# Swapping residues in a minibinder against an EthD family reductase

The target was an EthD family reductase from Chloroflexota, possibly a single domain of it.

Target sequence: MAGKRFGVVMGASVPGSYFALPEAEREAPGKAFEQLLARYAGKIDFVRRYWTRSFSAEVSDVFVIECDDLMDVHNFNQEFTQLLSAGGDPERFGKDVTIWVGVNPDA

Starting minibinder, the first template: MDFEIKFDKSKYEVLGGSTPGKSQGYALQAVKNKKNPDKVVYIVFQKKSISVFFVDPDGVQEPLNFKNDEEGQKEVKKATEEFLA

Predicted complex (target, then binder):
């Protein structure tokens, strides 16, 4: 089975204000994220999430995603950003989020 | 036009292009020639750089990188139009 054409590495920051929310308010976003991943099954491969909070002041998480169409990752990221902004905080990802896109040479 | 390159929409289909807002720090345009939709150029904008990915039915060519400034965007537009010709 051939791999996906692109690898996408993204740094994101989940703000402290999210973790200050009541537990019930955090559970719904967690389930919504799982549903979001399910909607993108077959379009993106969500390879891994790494916690980076202890090692980086600028990003709390690093995501590794694979896809054949970069628009699928872009659309996923737009939905993910909206999900994390449910409390009305437009800076949930923080400023200057970095993305690296690589090409799978064997695909 | 911070994270967008304009293309002639009578000739090109352009998807994406909405600025993601400062909280994301990047944007994406996917560009196709309407006469030859089997080729796609993905343009990934970031604060200081633009990465360009050229895709046809045979796969993805070696990507190019440019500075994200006025001159770099003109070069990206030219390279995109040449590939999609």
């Amino acid at each position: 089975m051939a791999g996906k054409r692109f690898g996408v590495v993204m740094g994101a920051s989940v703000p402290g204000s999210y973790f200050a929310l009541p537990e019930a308010e955090r559970e719904a976003p967690g389930k919504a994220f799982e549903q979001l991943l399910a909607r993108y099954a077959g379009k993106i491969d969500f390879v891994r999430r790494y916690w980076t909070r202890s090692f980086s002041a600028e990003v709390s998480d690093v995501f590794v995603i694979e896809c054949d169409d970069l628009m699928d990752v872009h659309n996923f990221n737009q939905e993910f950003t909206q999900l994390l902004s449910a409390g009305g905080d437009p800076e949930r990802f923080g400023k200057d989020v970095t993305i690296w896109v690589g090409v799978n040479p064997d695909a | 036009m911070d994270f967008e390159i304009k293309f002639d929409k009578s000739k090109y289909e352009v998807l994406g292009g909405s600025t993601p807002g400062k909280s994301q720090g990047y944007a994406l345009q996917a560009v196709k020639n309407k006469k030859n939709p089997d080729k796609v150029v993905y343009i990934v904008f970031q604060k200081k750089s633009i990465s360009v990915f050229f895709v046809d039915p045979d796969g993805v060519q070696e990507p190019l990188n440019f500075k994200n400034d006025e001159e770099g965007q003109k070069e990206v537009k030219k390279a995109t139009e040449e590939f999609l010709a």

All structures and effects on binding here were computed predictions, not measurements.

## Trial 1: L28H

The binder's Leu28, on strand 2, rested against the target's helical Leu70, Met71 and His74. Per the model, histidine probably impaired recognition severely. No reliable bound arrangement emerged, perhaps because a polar ring suited this largely greasy patch poorly.

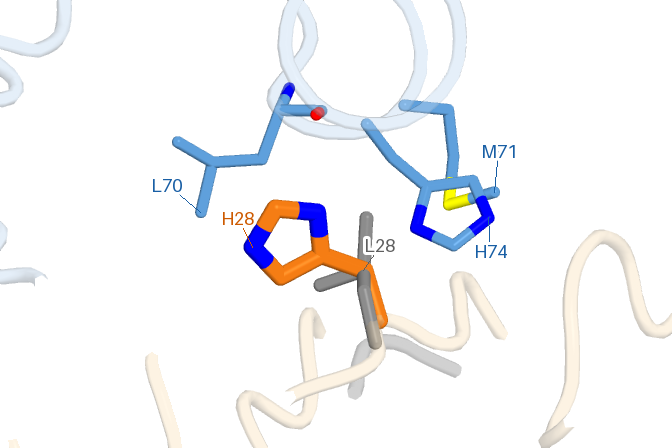
L28H beside target Leu70, Met71 and His74, with the old side chain gray, the new one orange and target residues blue. The close-ups each come from a single predicted structure, whose polar contacts are dashed; the text counts only contacts that most of the models share.

## Trial 2: G17D + Q61P

Neither of these binder loop residues had a lasting target contact. The double swap was predicted to bind on par with the template. Pro61 settled against the target's Arg5, Phe6 and Val103, and Asp17 grazed its His74 and Gln78. The binder's Leu15 and Ala30 lost target Met71, so gains and losses may have cancelled.

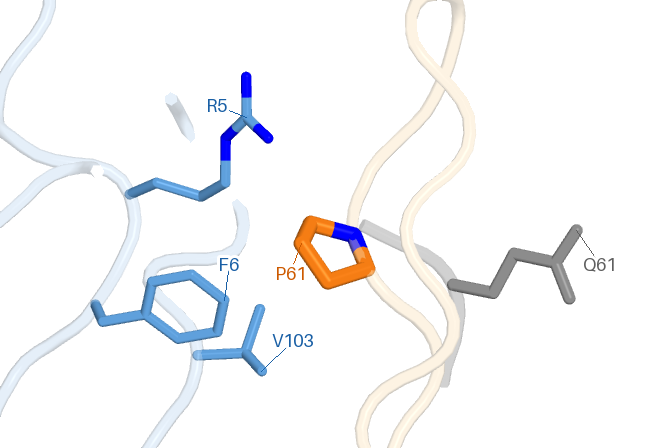
Q61P with target Arg5, Phe6 and Val103.

## Trial 3: Q24E + A30L

The binder's loop residue Gln24 hydrogen-bonded to and lay against target Thr81, while Ala30, on strand 2, touched target Met71. Together the swaps seemed binding-neutral in the prediction. Leu30 kept Met71, but Glu24 left Thr81 and only brushed the target's Lys95 and Val97, suggesting that the Thr81 bond was dispensable.

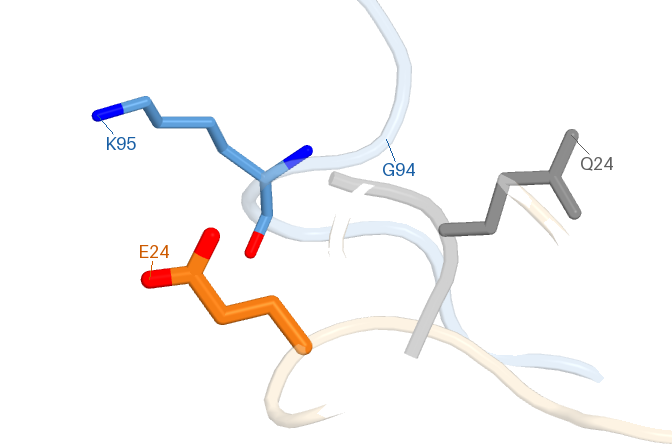
Q24E with target Gly94 and Lys95, the old binder laid onto the new pose.

## Trial 4: Y42K

On binder strand 3, Tyr42 contacted the target's Phe6, Asp69 and Leu70 and hydrogen-bonded to Asp69. Introducing lysine badly compromised the predicted affinity, and the binder could not be placed with confidence. Lysine could in principle pair with aspartate, but probably could not replace the ring's broad packing surface.

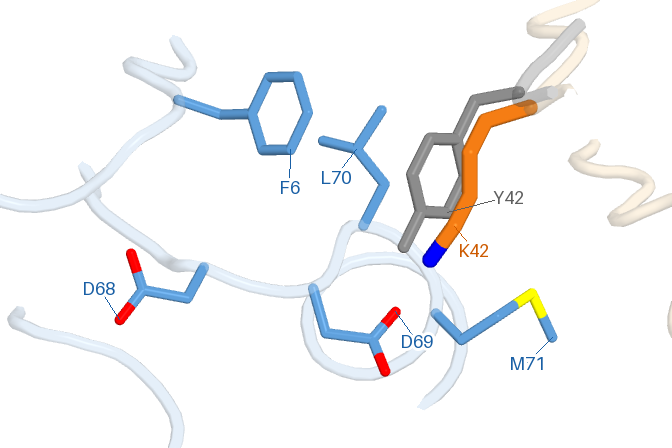
Y42K with target Phe6, Asp68, Asp69, Leu70 and Met71.

## Trial 5: S10D

Ser10 sat in a binder loop without steady target contact. Per the model, aspartate probably left recognition intact. It also stayed clear of the target, which likely made its charge irrelevant.

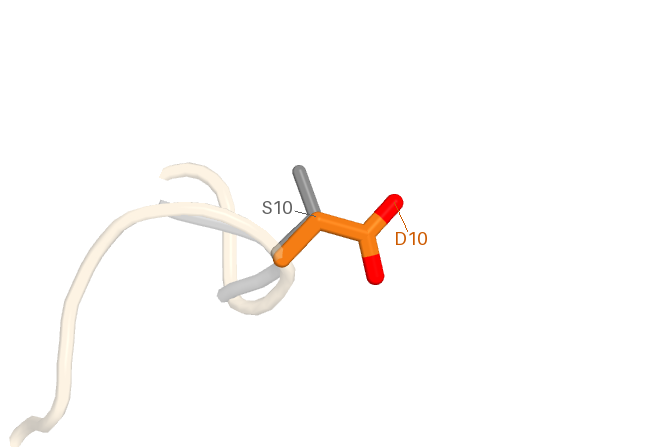
S10D, with no target residue near enough to draw.

## Trial 6: G21H + A30I

The binder's loop residue Gly21 had no consistent partner, and its Ala30 touched target Met71. This variant was predicted to bind more loosely than the template. His21 found no partner and Ile30 retained Met71, but binder Leu28 lost its hold on that methionine. Branched isoleucine may have crowded its neighbour, or the loop may have needed glycine; the trial could not separate these.

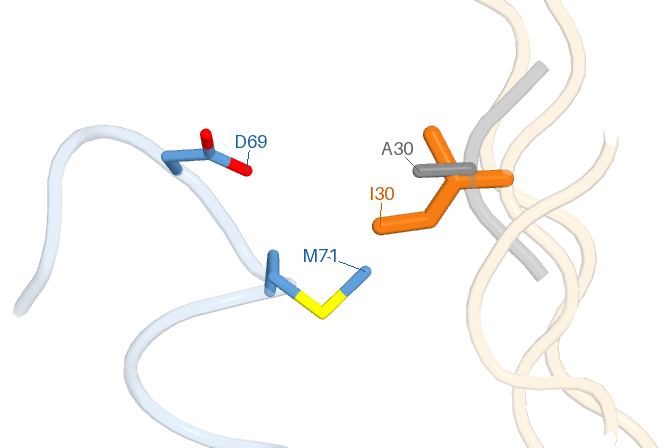
A30I with target Asp69 and Met71.

## Trial 7: P63L

Pro63, in a binder loop, only skimmed target Val103. Leucine seemed neutral for predicted binding. It made no stable contact, so little was apparently at stake there. Elsewhere, binder Lys47 gained a salt bridge to target Asp96.

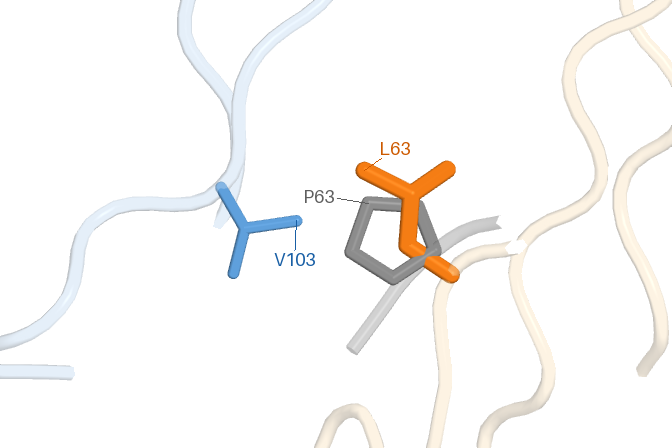
P63L with target Val103.

## Trial 8: K47R

The binder's loop residue Lys47 lay just within reach of target Asp96. With arginine, the computed affinity was conserved. Arg47 formed a salt bridge with Asp96, but such pairs may add little when they compete with water. The starting design remained the template.

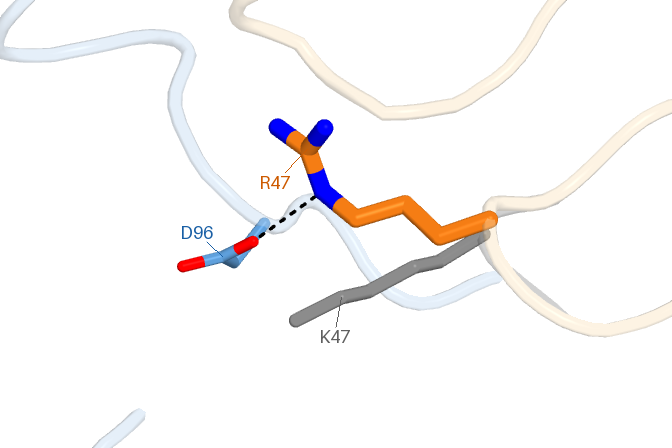
K47R with target Asp96.

## Trial 9: Q24F + V55A

Binder Gln24 still engaged target Thr81, and Val55, on strand 4, lightly touched target Arg5 and Phe6. Per the model, the pair probably enhanced recognition, and it became the template. Phe24 nestled against the target's Asn77, Phe93 and Val97, while Ala55 only grazed Arg5. Binder Gly17 and Ser23 gained hydrogen bonds to target His74 and the Gly94 backbone, respectively. Burying an aromatic ring was a plausible cause, although neither swap was tried alone.

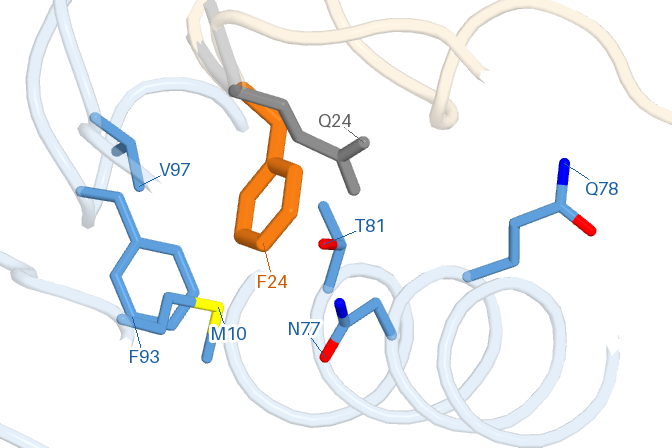
Q24F with target Met10, Asn77, Gln78, Thr81, Phe93 and Val97.

## Trial 10: V40K

Val40, on binder strand 3, had no regular contact with the target. The lysine variant was predicted to bind more tightly and was carried forward. Lys40 formed a salt bridge with target Asp69, probably helping because it supplied a complementary charge while leaving binder Tyr42 in place. Binder Pro20 also came to rest on target His74 and Asn77, so the bridge may not have been the whole explanation.

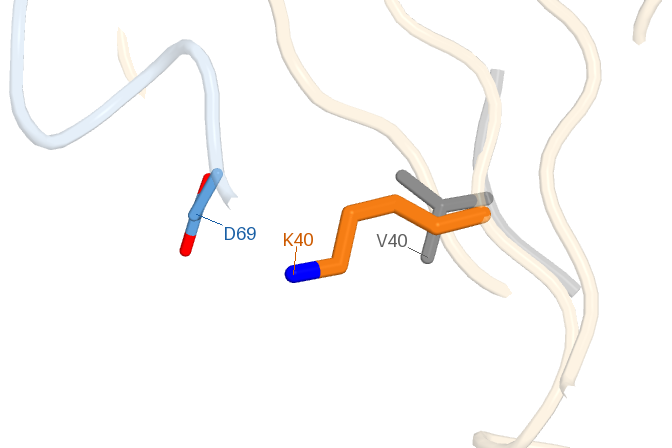
V40K with target Asp69.

## Trial 11: L28V

Binder Leu28 spanned the target's Leu70, Met71 and His74. Valine seemed to hurt predicted binding. It reached only Met71. Taken with the histidine trial, this suggested that the site needed both nonpolar character and leucine's length.

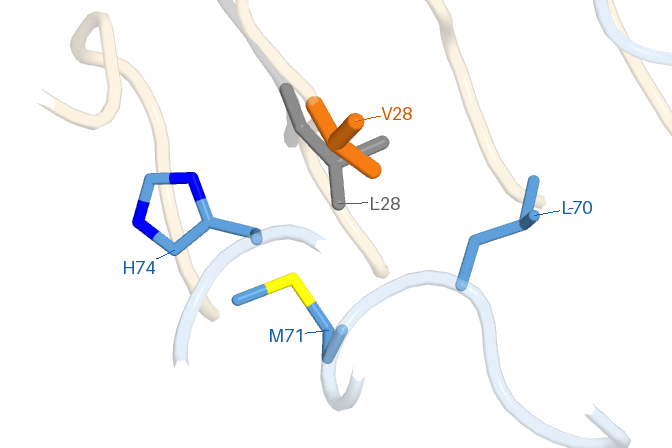
L28V with target Leu70, Met71 and His74.

## Trial 12: F24Y

In the template, binder Phe24 leaned on target Asn77 and Val97. Adding a hydroxyl compromised the modelled affinity. Tyr24 kept Val97 and made backbone hydrogen bonds with target Asp96 and Val97, but no longer lay against Asn77. Binder Pro20 also lost the target's His74, Asn77 and Gln78. The hydroxyl may have been hard to accommodate, shifting the loop.

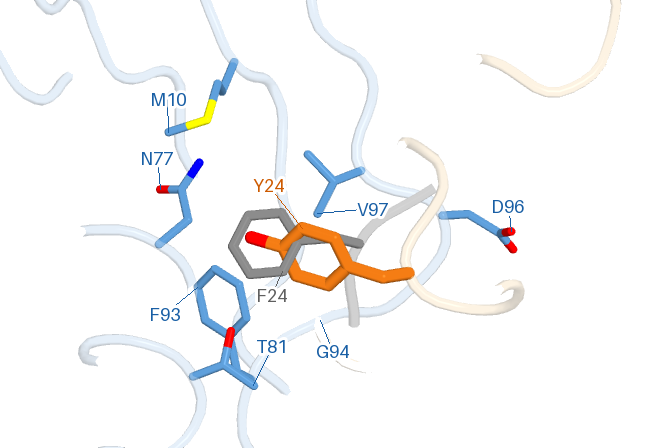
F24Y with target Met10, Asn77, Thr81, Phe93, Asp96 and Val97.

## Trial 13: G25I

The binder's loop residue Gly25 made a backbone hydrogen bond with target Val97. Per the model, isoleucine probably impaired recognition greatly. Ile25 turned up against the target's Leu70, Met71 and His74, the Val97 bond disappeared, and binder Pro20 came off the target helix. The original arrangement likely needed glycine's small size or backbone freedom.

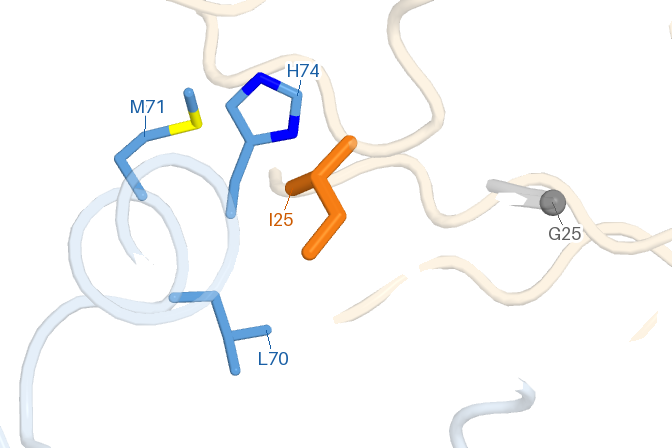
G25I with target Leu70, Met71 and His74, the old binder laid onto the new pose.

## Trial 14: S23I

In the same binder loop, Ser23 hydrogen-bonded to the backbone of target Gly94, and its own backbone paired with target Asp96 and Val97. The isoleucine variant was predicted to bind more tightly and became the template. Ile23 preserved that pairing and fitted against the target's Phe80, Pro90, Glu91, Gly94 and Val97, while binder Lys22 gained contact with Glu91. Covering this largely nonpolar surface probably outweighed the lost serine bond.

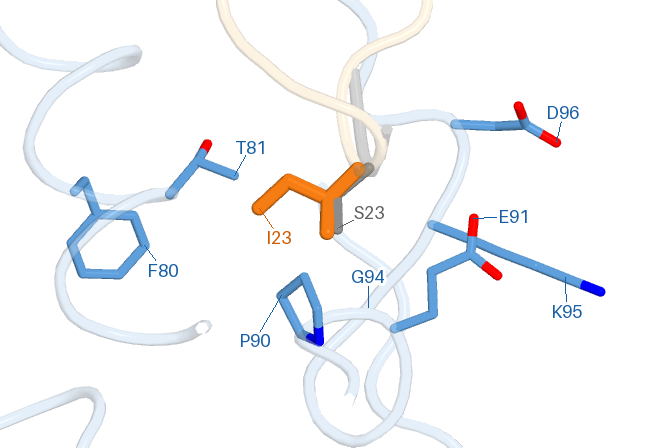
S23I with target Phe80, Thr81, Pro90, Glu91, Gly94, Lys95 and Asp96.

## Trial 15: S18A + I23G

The binder's loop residue Ser18 made glancing contact with target His74, and its Ile23 covered the patch around target Phe80 and Pro90. The swaps seemed to weaken predicted binding. Ala18 gained a backbone hydrogen bond to His74, while Gly23 kept the backbone pairing but none of the side-chain packing. That loss was the likelier cause, consistent with the serine comparison, though it was not isolated here.

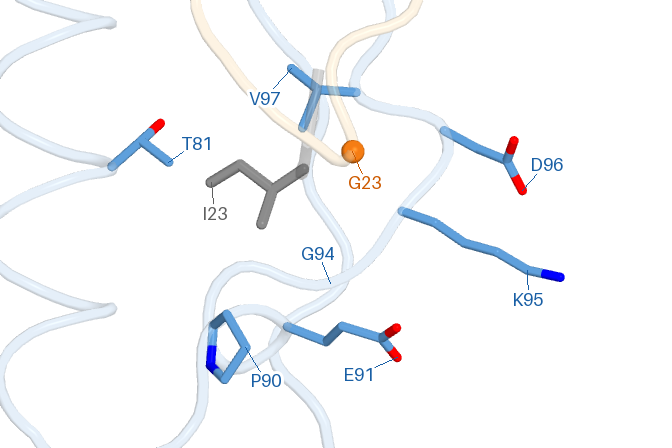
I23G with target Thr81, Pro90, Glu91, Gly94, Lys95, Asp96 and Val97.

## Trial 16: Y26F

The binder's loop residue Tyr26 hydrogen-bonded to target Asn77 and rested on target Ile99. Removing its hydroxyl sharply reduced the computed affinity. Phe26 touched the target's Val97 and Ile99 but lost the Asn77 bond, and binder Ile23 and Gly25 lost their backbone bonds to Val97. The hydroxyl probably held the whole loop in register.

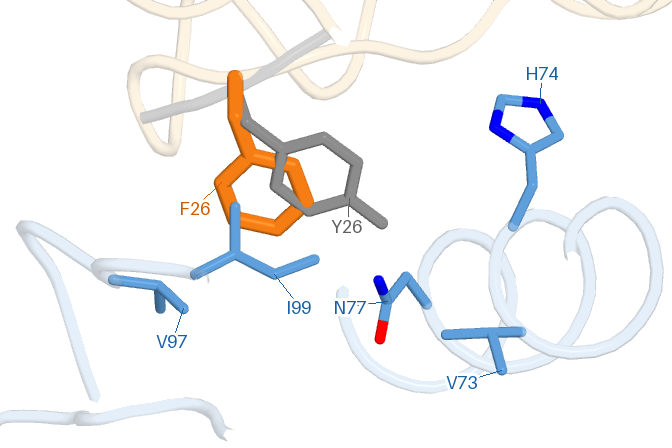
Y26F with target Val73, His74, Asn77, Val97 and Ile99.

## Trial 17: F24N

Binder Phe24 sat against target Asn77 and Val97. Per the model, asparagine probably damaged recognition severely. Asn24 merely brushed those residues and target Thr81, binder Lys22 lost target Glu91, and binder Ile23 lost its backbone bond to target Asp96. A short polar side chain apparently could not brace this loop as phenylalanine had.

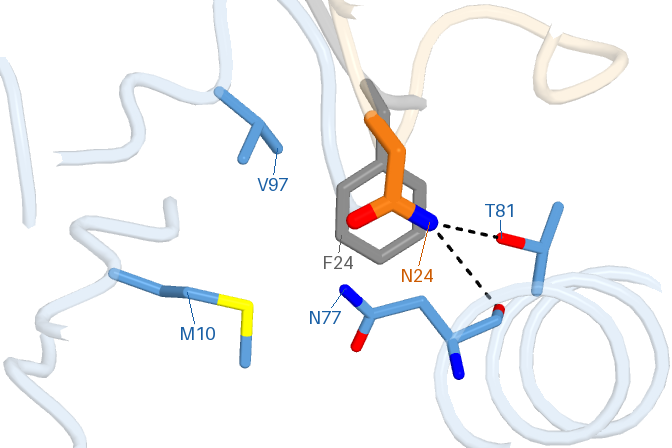
F24N with target Met10, Asn77, Thr81 and Val97.

## The final design

The best design came from trial 14 and carried S23I + Q24F + V40K + V55A. It ranked far above the start, with a confidently predicted interface.

Final sequence: MDFEIKFDKSKYEVLGGSTPGKIFGYALQAVKNKKNPDKKVYIVFQKKSISVFFADPDGVQEPLNFKNDEEGQKEVKKATEEFLA

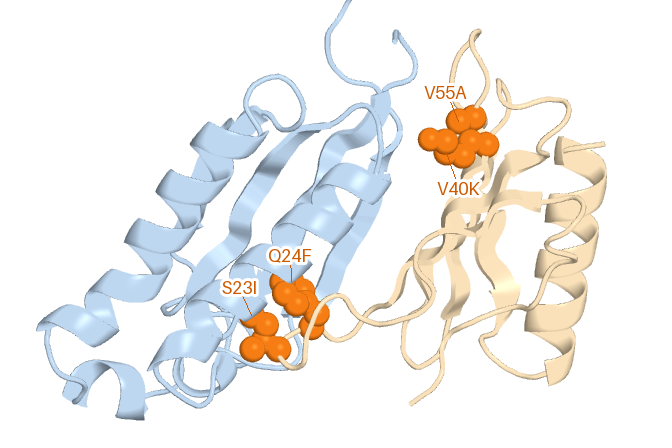
The final complex, with the target pale blue, the binder pale orange and side chains differing from the start as orange spheres.

## What this target wanted from a binder

The predictions favored a binder loop whose backbone paired with target Asp96 and Val97. Within that loop, they favored nonpolar isoleucine at 23 against target Phe80 and Pro90, phenylalanine at 24 against target Asn77 and Val97, glycine at 25, and tyrosine at 26 to hydrogen-bond with Asn77.

On the binder's strands, they favored leucine at 28 across target Leu70, Met71 and His74, tyrosine at 42 against target Phe6, Asp69 and Leu70, and lysine at 40 opposite Asp69. Binder Gln46 and Phe53 also contacted the target's strands but were never varied.

The predictions argued against adding a hydroxyl at binder position 24 or removing the one at 26, a short polar residue at 24, bulk at 25, a shorter or polar residue at 28, and lysine in place of the ring at 42. Swaps at the peripheral positions 10, 47 and 63 made little predicted difference.